# Minibinder variants against a Phycisphaerae peroxiredoxin

Target, a thioredoxin-dependent peroxiredoxin from Phycisphaerae: MATIEVGKKAPAFALHDGTGKERRLKDFLGRPVVLYFYPKDDTSGCTAEACQFRDAQPKFGKTTAVVLGVSPDDVESHRKFAAKHDLNFTLLADPPSSKGVPKVCDLYGVWQEKSMYGRKYMGVVRTTYLIDEAGKVARRWDKVKVPGHAEEVLEAVKEIRRGVPASAR

Starting binder: GESEEEESRLQRALERFLKNTPREGLKEAINNEELLRRRLRRAGFKNPDVEDVQQVIENYLAQQ

Backbone model:
Amino acid sequence: MATIEVGKKAPAFALHDGTGKERRLKDFLGRPVVLYFYPKDDTSGCTAEACQFRDAQPKFGKTTAVVLGVSPDDVESHRKFAAKHDLNFTLLADPPSSKGVPKVCDLYGVWQEKSMYGRKYMGVVRTTYLIDEAGKVARRWDKVKVPGHAEEVLEAVKEIRRGVPASAR
Amino acid sequence: GESEEEESRLQRALERFLKNTPREGLKEAINNEELLRRRLRRAGFKNPDVEDVQQVIENYLAQQ
Repeated sequence: MATIEVGKKAPAFALHDGTGKERRLKDFLGRPVVLYFYPKDDTSGCTAEACQFRDAQPKFGKTTAVVLGVSPDDVESHRKFAAKHDLNFTLLADPPSSKGVPKVCDLYGVWQEKSMYGRKYMGVVRTTYLIDEAGKVARRWDKVKVPGHAEEVLEAVKEIRRGVPASAR
Repeated sequence: GESEEEESRLQRALERFLKNTPREGLKEAINNEELLRRRLRRAGFKNPDVEDVQQVIENYLAQQ
């Protein structure tokens, strides 16, 4: 699947969080949503990213934005990851189907063919979507480099709160 | 070029690592970044992208 273009409606989803509660994108509409995709719980890069979002939660709270993290890990993995690192935002489980595909990662176009030394494999590409209050993609960061990312996303959230919607320009 | 020969060497090293590591060892490695890094260094990788290798291993195991 291709990534979702800026200005398009974010695809609907229903995923379970680390407590086992089902969460839908529509449950958060009316607020900006930061939907970020990462490869795997409790690795150094993914932990650094999650901790940056954790540490920025007071500032995200002032914007009313909600941060949601998505990976192919299951509910129990998310529960452990969140407990281990004192994560204070929602992690959503997108475990692979019987065909080995994490469906929501695929739906958002972040389950992609990658190459390592010529070997092809499918994997999650680290990607962040900023979804506005109406459910449209306001910004996308592709192939995210973790240092400084949460702060960059926070600044983008502040911009959409202050700004006229992109369609008015 | 020299970078093509290095990439070919790393490709062969990656393939040998996947083939010669028992399935249980690969399962262990996808859940232990420090262990995986140590094994990759022993296999000839100086500065491996461990996150990407973990995804390679997951893909490899899913095909078996």

All structures and binding effects were computed, and none was measured.

Variant 1. With serine in place of Gln55 and methionine in place of Glu58, both in helix 4, the binder was predicted to bind less strongly than the starting design, which remained the reference. Gln55 had lain against target Pro39, Tyr121 and Gly123 and hydrogen-bonded to the Val124 backbone, whereas the shorter serine reached only Tyr121. Methionine touched target Lys40 but could not keep the glutamate's salt bridge. Either loss may have outweighed new hydrogen bonds from binder Glu51.

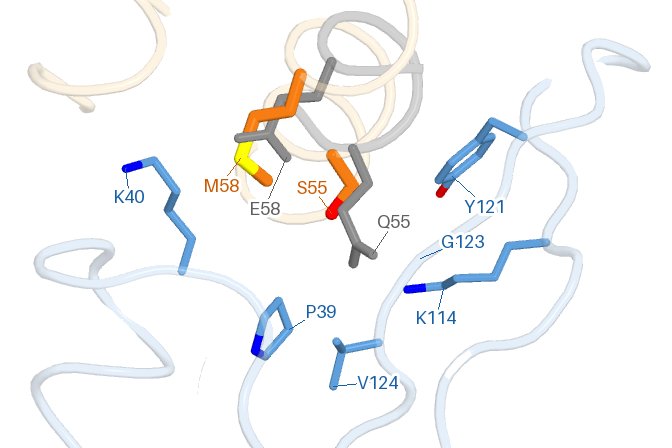
Ser55 and Met58 near target Pro39, Lys40, Tyr121 and Val124, with old side chains gray, new ones orange and target residues blue. The close-ups each come from a single predicted structure, whose polar contacts are dashed; only those that persist from model to model count as bonds in the text.

Variant 2. Asparagine in place of Gln54 and alanine in place of Tyr60, in helix 4, were compared with the reference, and predicted binding was equivalent. Asn54 rested against target Lys40, which glutamine had only grazed. Position 60 stayed marginal to target Arg119 with or without its ring, suggesting that the tyrosine contributed little. Neither mutation was kept.

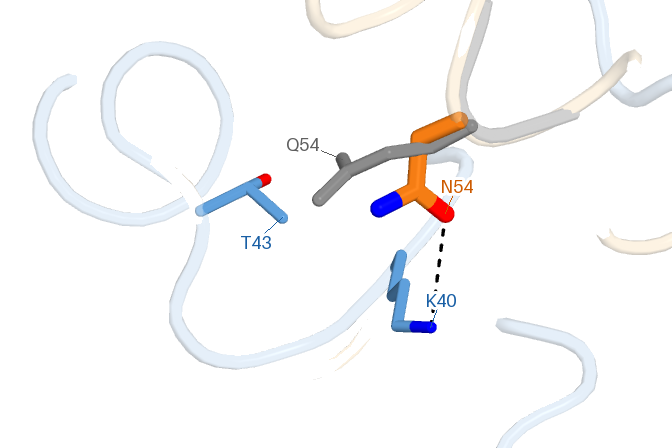
Asparagine in place of Gln54, beside target Lys40 and Thr43.

Variant 3. With histidine in place of Asn59 and arginine in place of Ala62, in helix 4, the complex was predicted to form more readily. His59 kept the contact with target Tyr121, added Met122 and hydrogen-bonded to that residue's backbone. Arg62 reached target Gly100, where alanine had made no lasting contact. Both larger side chains extended the interface, a plausible source of the gain. This variant became the reference.

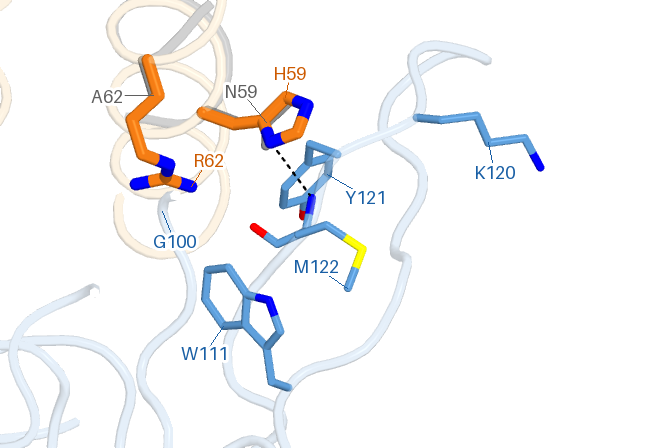
His59 and Arg62 with target Gly100, Trp111, Tyr121 and Met122.

Variant 4. Alanine in place of Ser8 and leucine in place of Gln11 (helix 1) were tried with leucine in place of Phe45 (a loop) and alanine in place of Val53 (helix 4); modelled binding rose. Leu11 added target Arg119 to the existing Tyr117 contact. Leu45 and Ala53 still met target Tyr117 and Met116, respectively, while Ala8 stayed off the interface. Binder Asp52 gained a hydrogen bond to target Tyr121, and His59 lost its backbone bond. Better nonpolar fit was possible, but no single mutation could be credited. All four entered the reference.

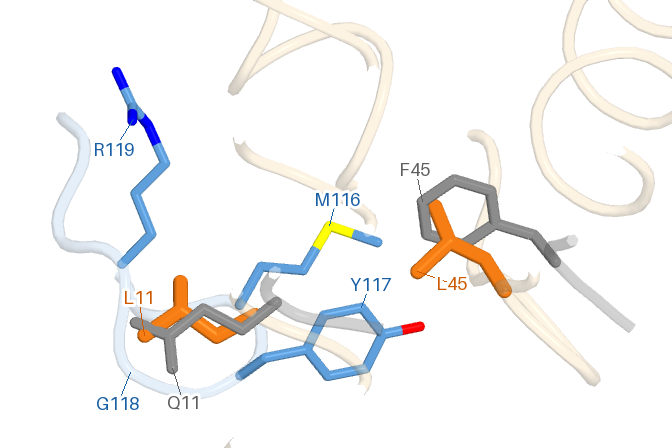
Leu11 and Leu45 near target Met116, Tyr117 and Arg119.

Variant 5. For phenylalanine in place of Leu10 (helix 1) and tryptophan in place of Ala53 (helix 4), predicted affinity was lower than the reference's. The rings met the same target residues as before, Tyr117 and Met116 respectively. However, binder Leu45 lost Tyr117, and Asp52 lost its bond to target Tyr121, suggesting that the bulk displaced neighbors. The pair was dropped.

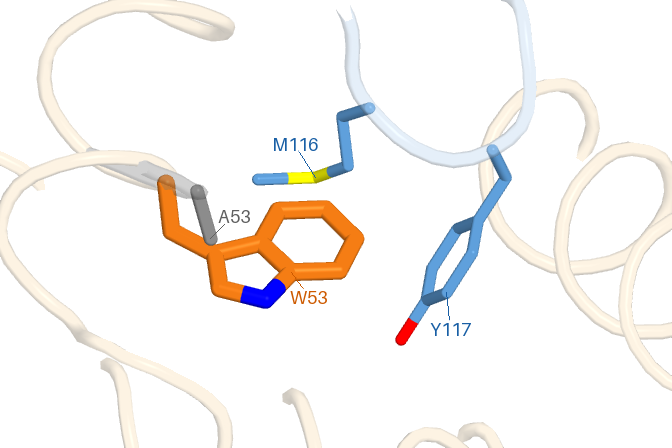
Tryptophan in place of Ala53, beside target Met116 and Tyr117.

Variant 6. The variant with aspartate in place of Glu7 (helix 1) and lysine in place of Glu33 (helix 3) was expected to bind far less strongly. Glu33 had hydrogen-bonded to the side chain and backbone of target Ser44. Lysine, which cannot accept such bonds, only brushed Asp42 and Ser44. The shorter Asp7 also drew away from target Tyr117. The lost hydrogen bonds seemed the likelier cause, and the reference stood.

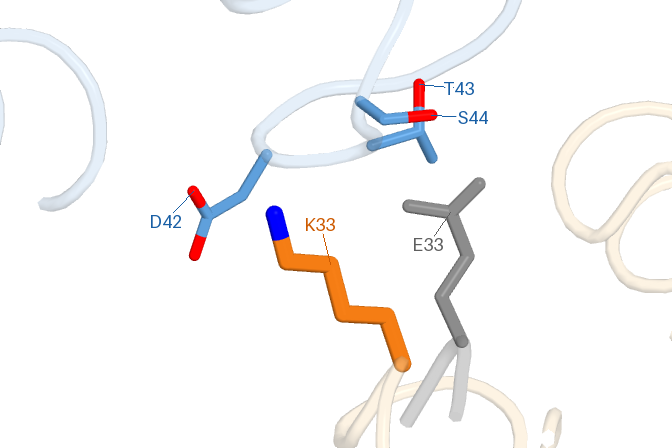
Lysine in place of Glu33, near target Asp42, Thr43 and Ser44.

Variant 7. With methionine in place of Gln54 and glutamine in place of Tyr60, computed binding was judged equivalent to the reference's. Met54 settled against target Lys40 and Thr43, and Gln60 hydrogen-bonded to target Arg119. Meanwhile, binder Gln55 lost target Gly123, and binder Glu58 came near the like-charged target Asp73, perhaps cancelling the gains. Neither mutation was retained.

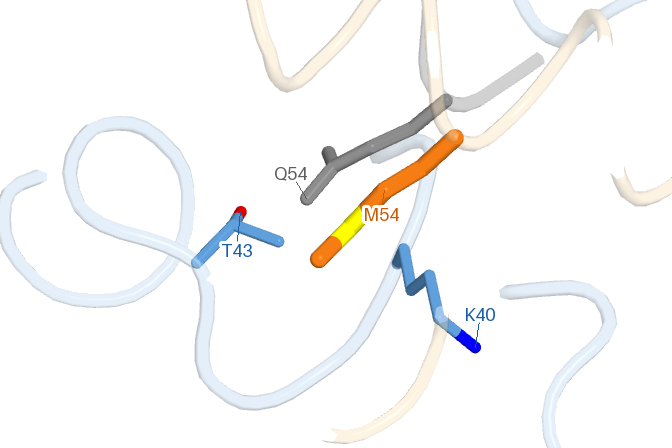
Methionine in place of Gln54, with target Lys40 and Thr43.

Variant 8. With asparagine in place of loop residue Asp49 and isoleucine in place of Gln54, the complex was expected to form more readily. Asn49 shed a charge but remained peripheral to target Met116. Ile54 lay against target Lys40, whose long carbon chain can suit a nonpolar partner. Binder His59 regained its bond to the target Met122 backbone and Arg62 reached target Trp111, although Asp52 lost its Tyr121 bond. Lys40 contact alone had not helped in variants 2 and 7, so the cause was uncertain. This variant became the reference.

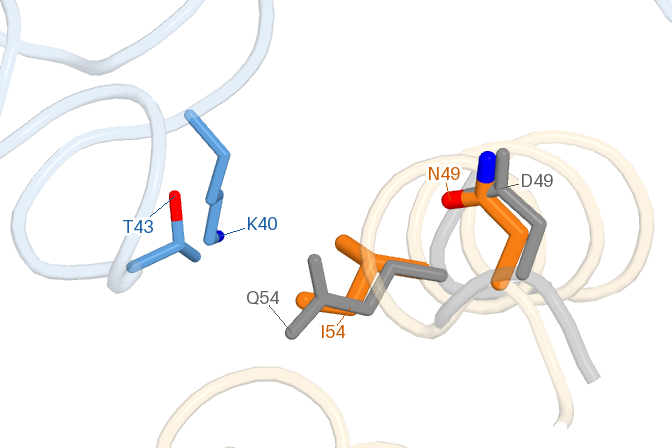
The Ile54 and Asn49 mutations, with target Lys40 and Thr43.

Variant 9. Tyrosine in place of Leu14 and isoleucine in place of Leu18 were tried in helix 1; modelled binding dropped sharply. Leu14 had spanned target Met116, Tyr117 and Arg119, but tyrosine kept only Met116. Ile18 lost Arg119, and binder Leu11 and Ala53 also lost contacts. The larger ring or the altered branching apparently spoiled a close fit. Both leucines stayed.

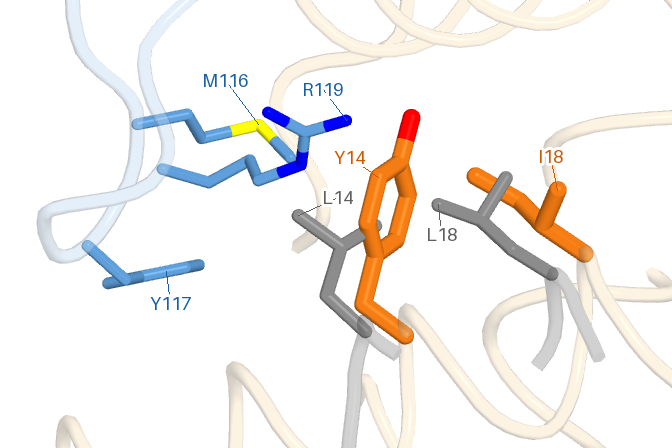
Tyr14 and Ile18 near target Met116, Tyr117 and Arg119.

Variant 10. For phenylalanine in place of Asn49 and tryptophan in place of Ile54, predicted affinity was much lower. Phe49 hardly met target Met116, like its predecessor. Trp54 added target Thr43 to Lys40, while binder Arg62 lost target Trp111. These modest shifts did not explain so large a drop. The reference was unchanged.

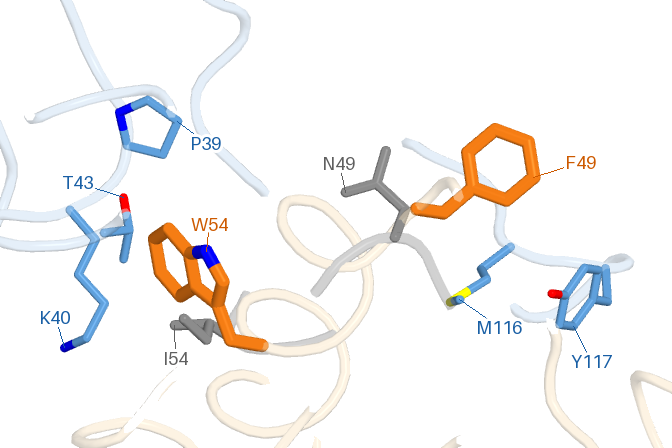
Trp54 and Phe49 with target Lys40, Thr43, Met116 and Tyr117.

Variant 11. The variant with arginine in place of loop residue Pro48 and proline in place of Arg62 was predicted to bind less strongly. Arg48 gave up a faint contact with target Tyr117, and Pro62 lost target Gly100 and Trp111. Proline lacks arginine's reach and can disrupt a helix, which may have outweighed new hydrogen bonds from binder Asn49 and Asp52. The pair was discarded.

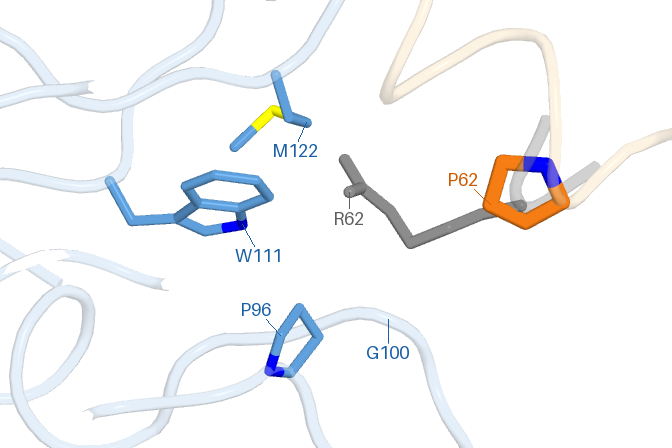
Proline in place of Arg62, near target Gly100, Trp111 and Met122.

Variant 12. Glutamine in place of both Glu7 and Glu33, methionine in place of Glu51 (helix 4) and arginine in place of Tyr60 were compared with the reference, and predicted binding was worse. Gln7 loosened from target Tyr117, and Gln33 kept the bond to the target Ser44 backbone but not to its side chain. Met51 touched target Pro39 and Thr43 but forfeited the Arg126 salt bridge. Arg60 put positive charge beside target Arg119, and binder Asp52 lost its salt bridge with target Lys114. Poorer charge matching was a likely explanation, and none was kept.

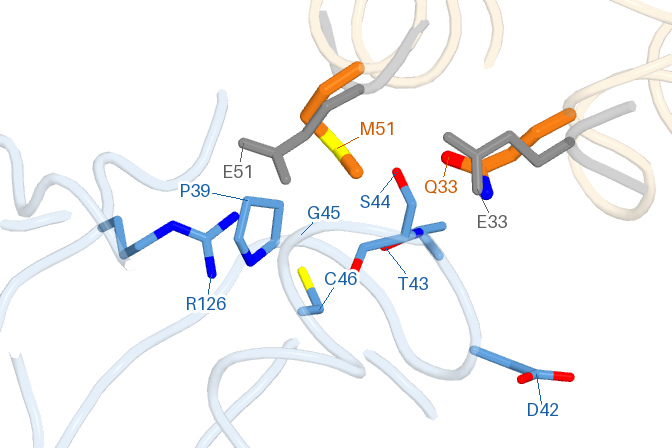
Met51 and Gln33 with target Pro39, Thr43, Ser44 and Arg126.

Variant 13. With methionine in place of Phe17 (helix 1), proline in place of Lys46 and alanine in place of Pro48 (both in a loop), and valine in place of Ala53, the complex was predicted to form about as readily. Positions 17 and 46 stayed off the interface, Ala48 skimmed target Met116 and Tyr117, and Val53 met Met116 as alanine had. Position 53 thus seemed to accept either small side chain. The reference stood.

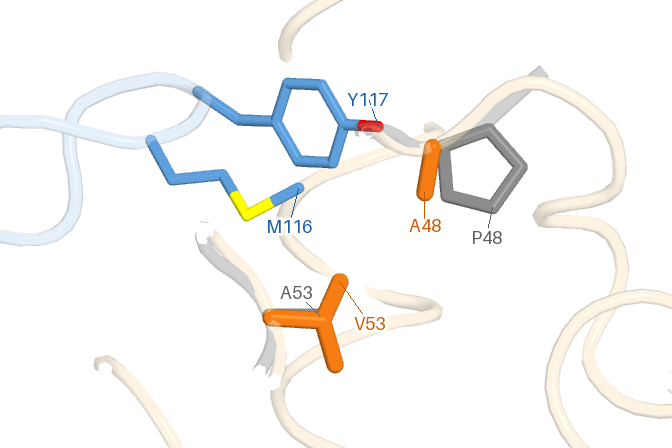
Val53 and Ala48 beside target Met116 and Tyr117.

Variant 14. Lysine in place of Leu10 and leucine in place of Ile54 were tried; modelled binding held steady. Lys10 still lay against target Tyr117, presumably through its carbon chain, and Leu54 touched target Thr43 as well as Lys40. Binder Asp52 traded its salt bridge with target Lys114 for contact with Met116, so that bridge appeared dispensable here. Neither mutation was adopted.

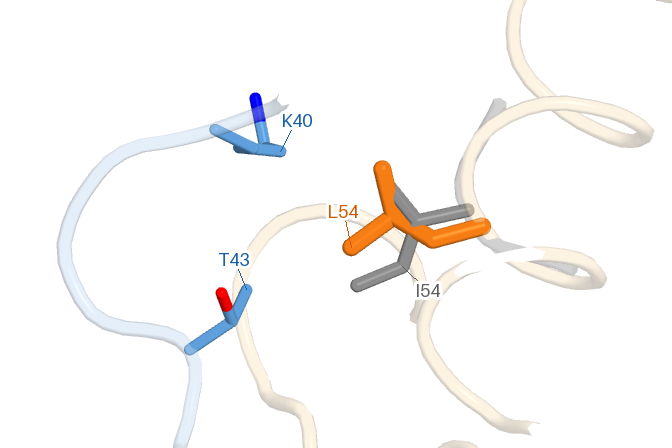
Leucine in place of Ile54, beside target Lys40 and Thr43.

Variant 15. For glycine in place of Leu11, alanine in place of Glu24 (helix 2) and Pro48, and aspartate in place of loop residue Asn47, predicted affinity was similar. Gly11 lost target Arg119 and most contact with Tyr117, while Ala48 moved onto Tyr117 and Asp47 grazed it. Ala24 made no lasting contact. Binder Glu51 gained hydrogen bonds to target Thr43 and the Cys46 backbone. Either these gains compensated or Leu11 mattered little. The reference was retained.

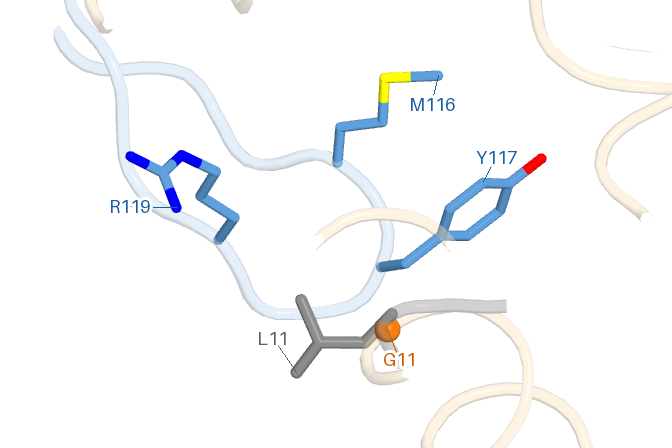
Glycine in place of Leu11, near target Met116, Tyr117 and Arg119.

Variant 16. The variant with glutamine in place of Ile54 and tyrosine in place of Val56 (helix 4) was expected to bind far less strongly. Gln54 still met target Lys40. Tyr56 kept target Met116 and Tyr121 and reached Arg119, but binder Leu14 and Leu18 lost Arg119, and Leu11 lost target Tyr117. The ring may have crowded out helix 1, although removing Ile54 could also have contributed. The pair was dropped.

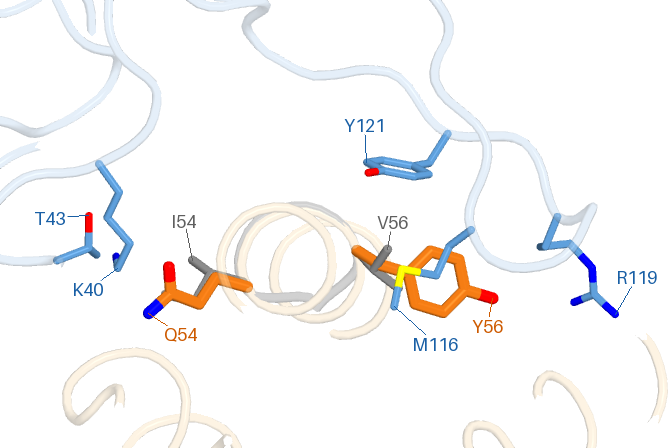
Tyr56 and Gln54 with target Lys40, Met116, Arg119 and Tyr121.

Variant 8 was the best design overall, carrying Ala8, Leu11, Leu45, Asn49, Ala53, Ile54, His59 and Arg62. It was predicted to bind far better than the starting design, with a confidently modelled interface.

Final binder: GESEEEEARLLRALERFLKNTPREGLKEAINNEELLRRRLRRAGLKNPNVEDAIQVIEHYLRQQ

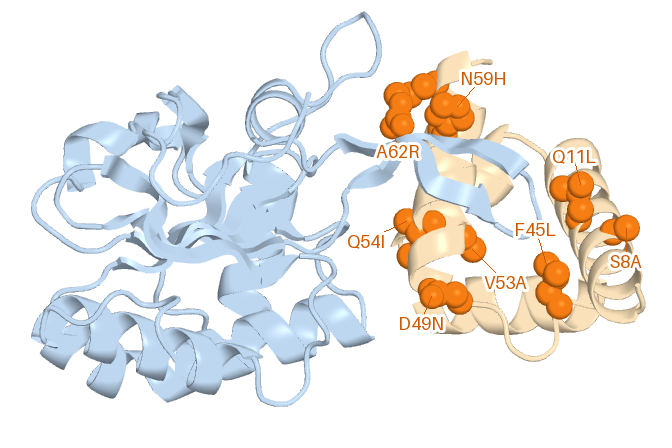
The final complex, with the target pale blue, the binder pale orange and side chains that differ from the start as orange spheres.

The predictions favored compact nonpolar side chains around target Met116, Tyr117, Arg119 and Tyr121: leucine at binder positions 14 and 18, alanine or valine at 53, and valine at 56. They also favored binder Glu33 at target Ser44, Gln55 at the Val124 backbone, and Glu51 and Glu58 opposite Arg126 and Lys40. Binder His59 and Arg62 extended the interface to target Met122, Gly100 and Trp111, and isoleucine or leucine suited position 54. Because mutations came in groups, these preferences remained inferences. The predictions argued against new aromatic rings at binder positions 10, 14, 49, 53, 54 and 56, lysine at 33, proline at 62, and positive charge at 60, beside target Arg119.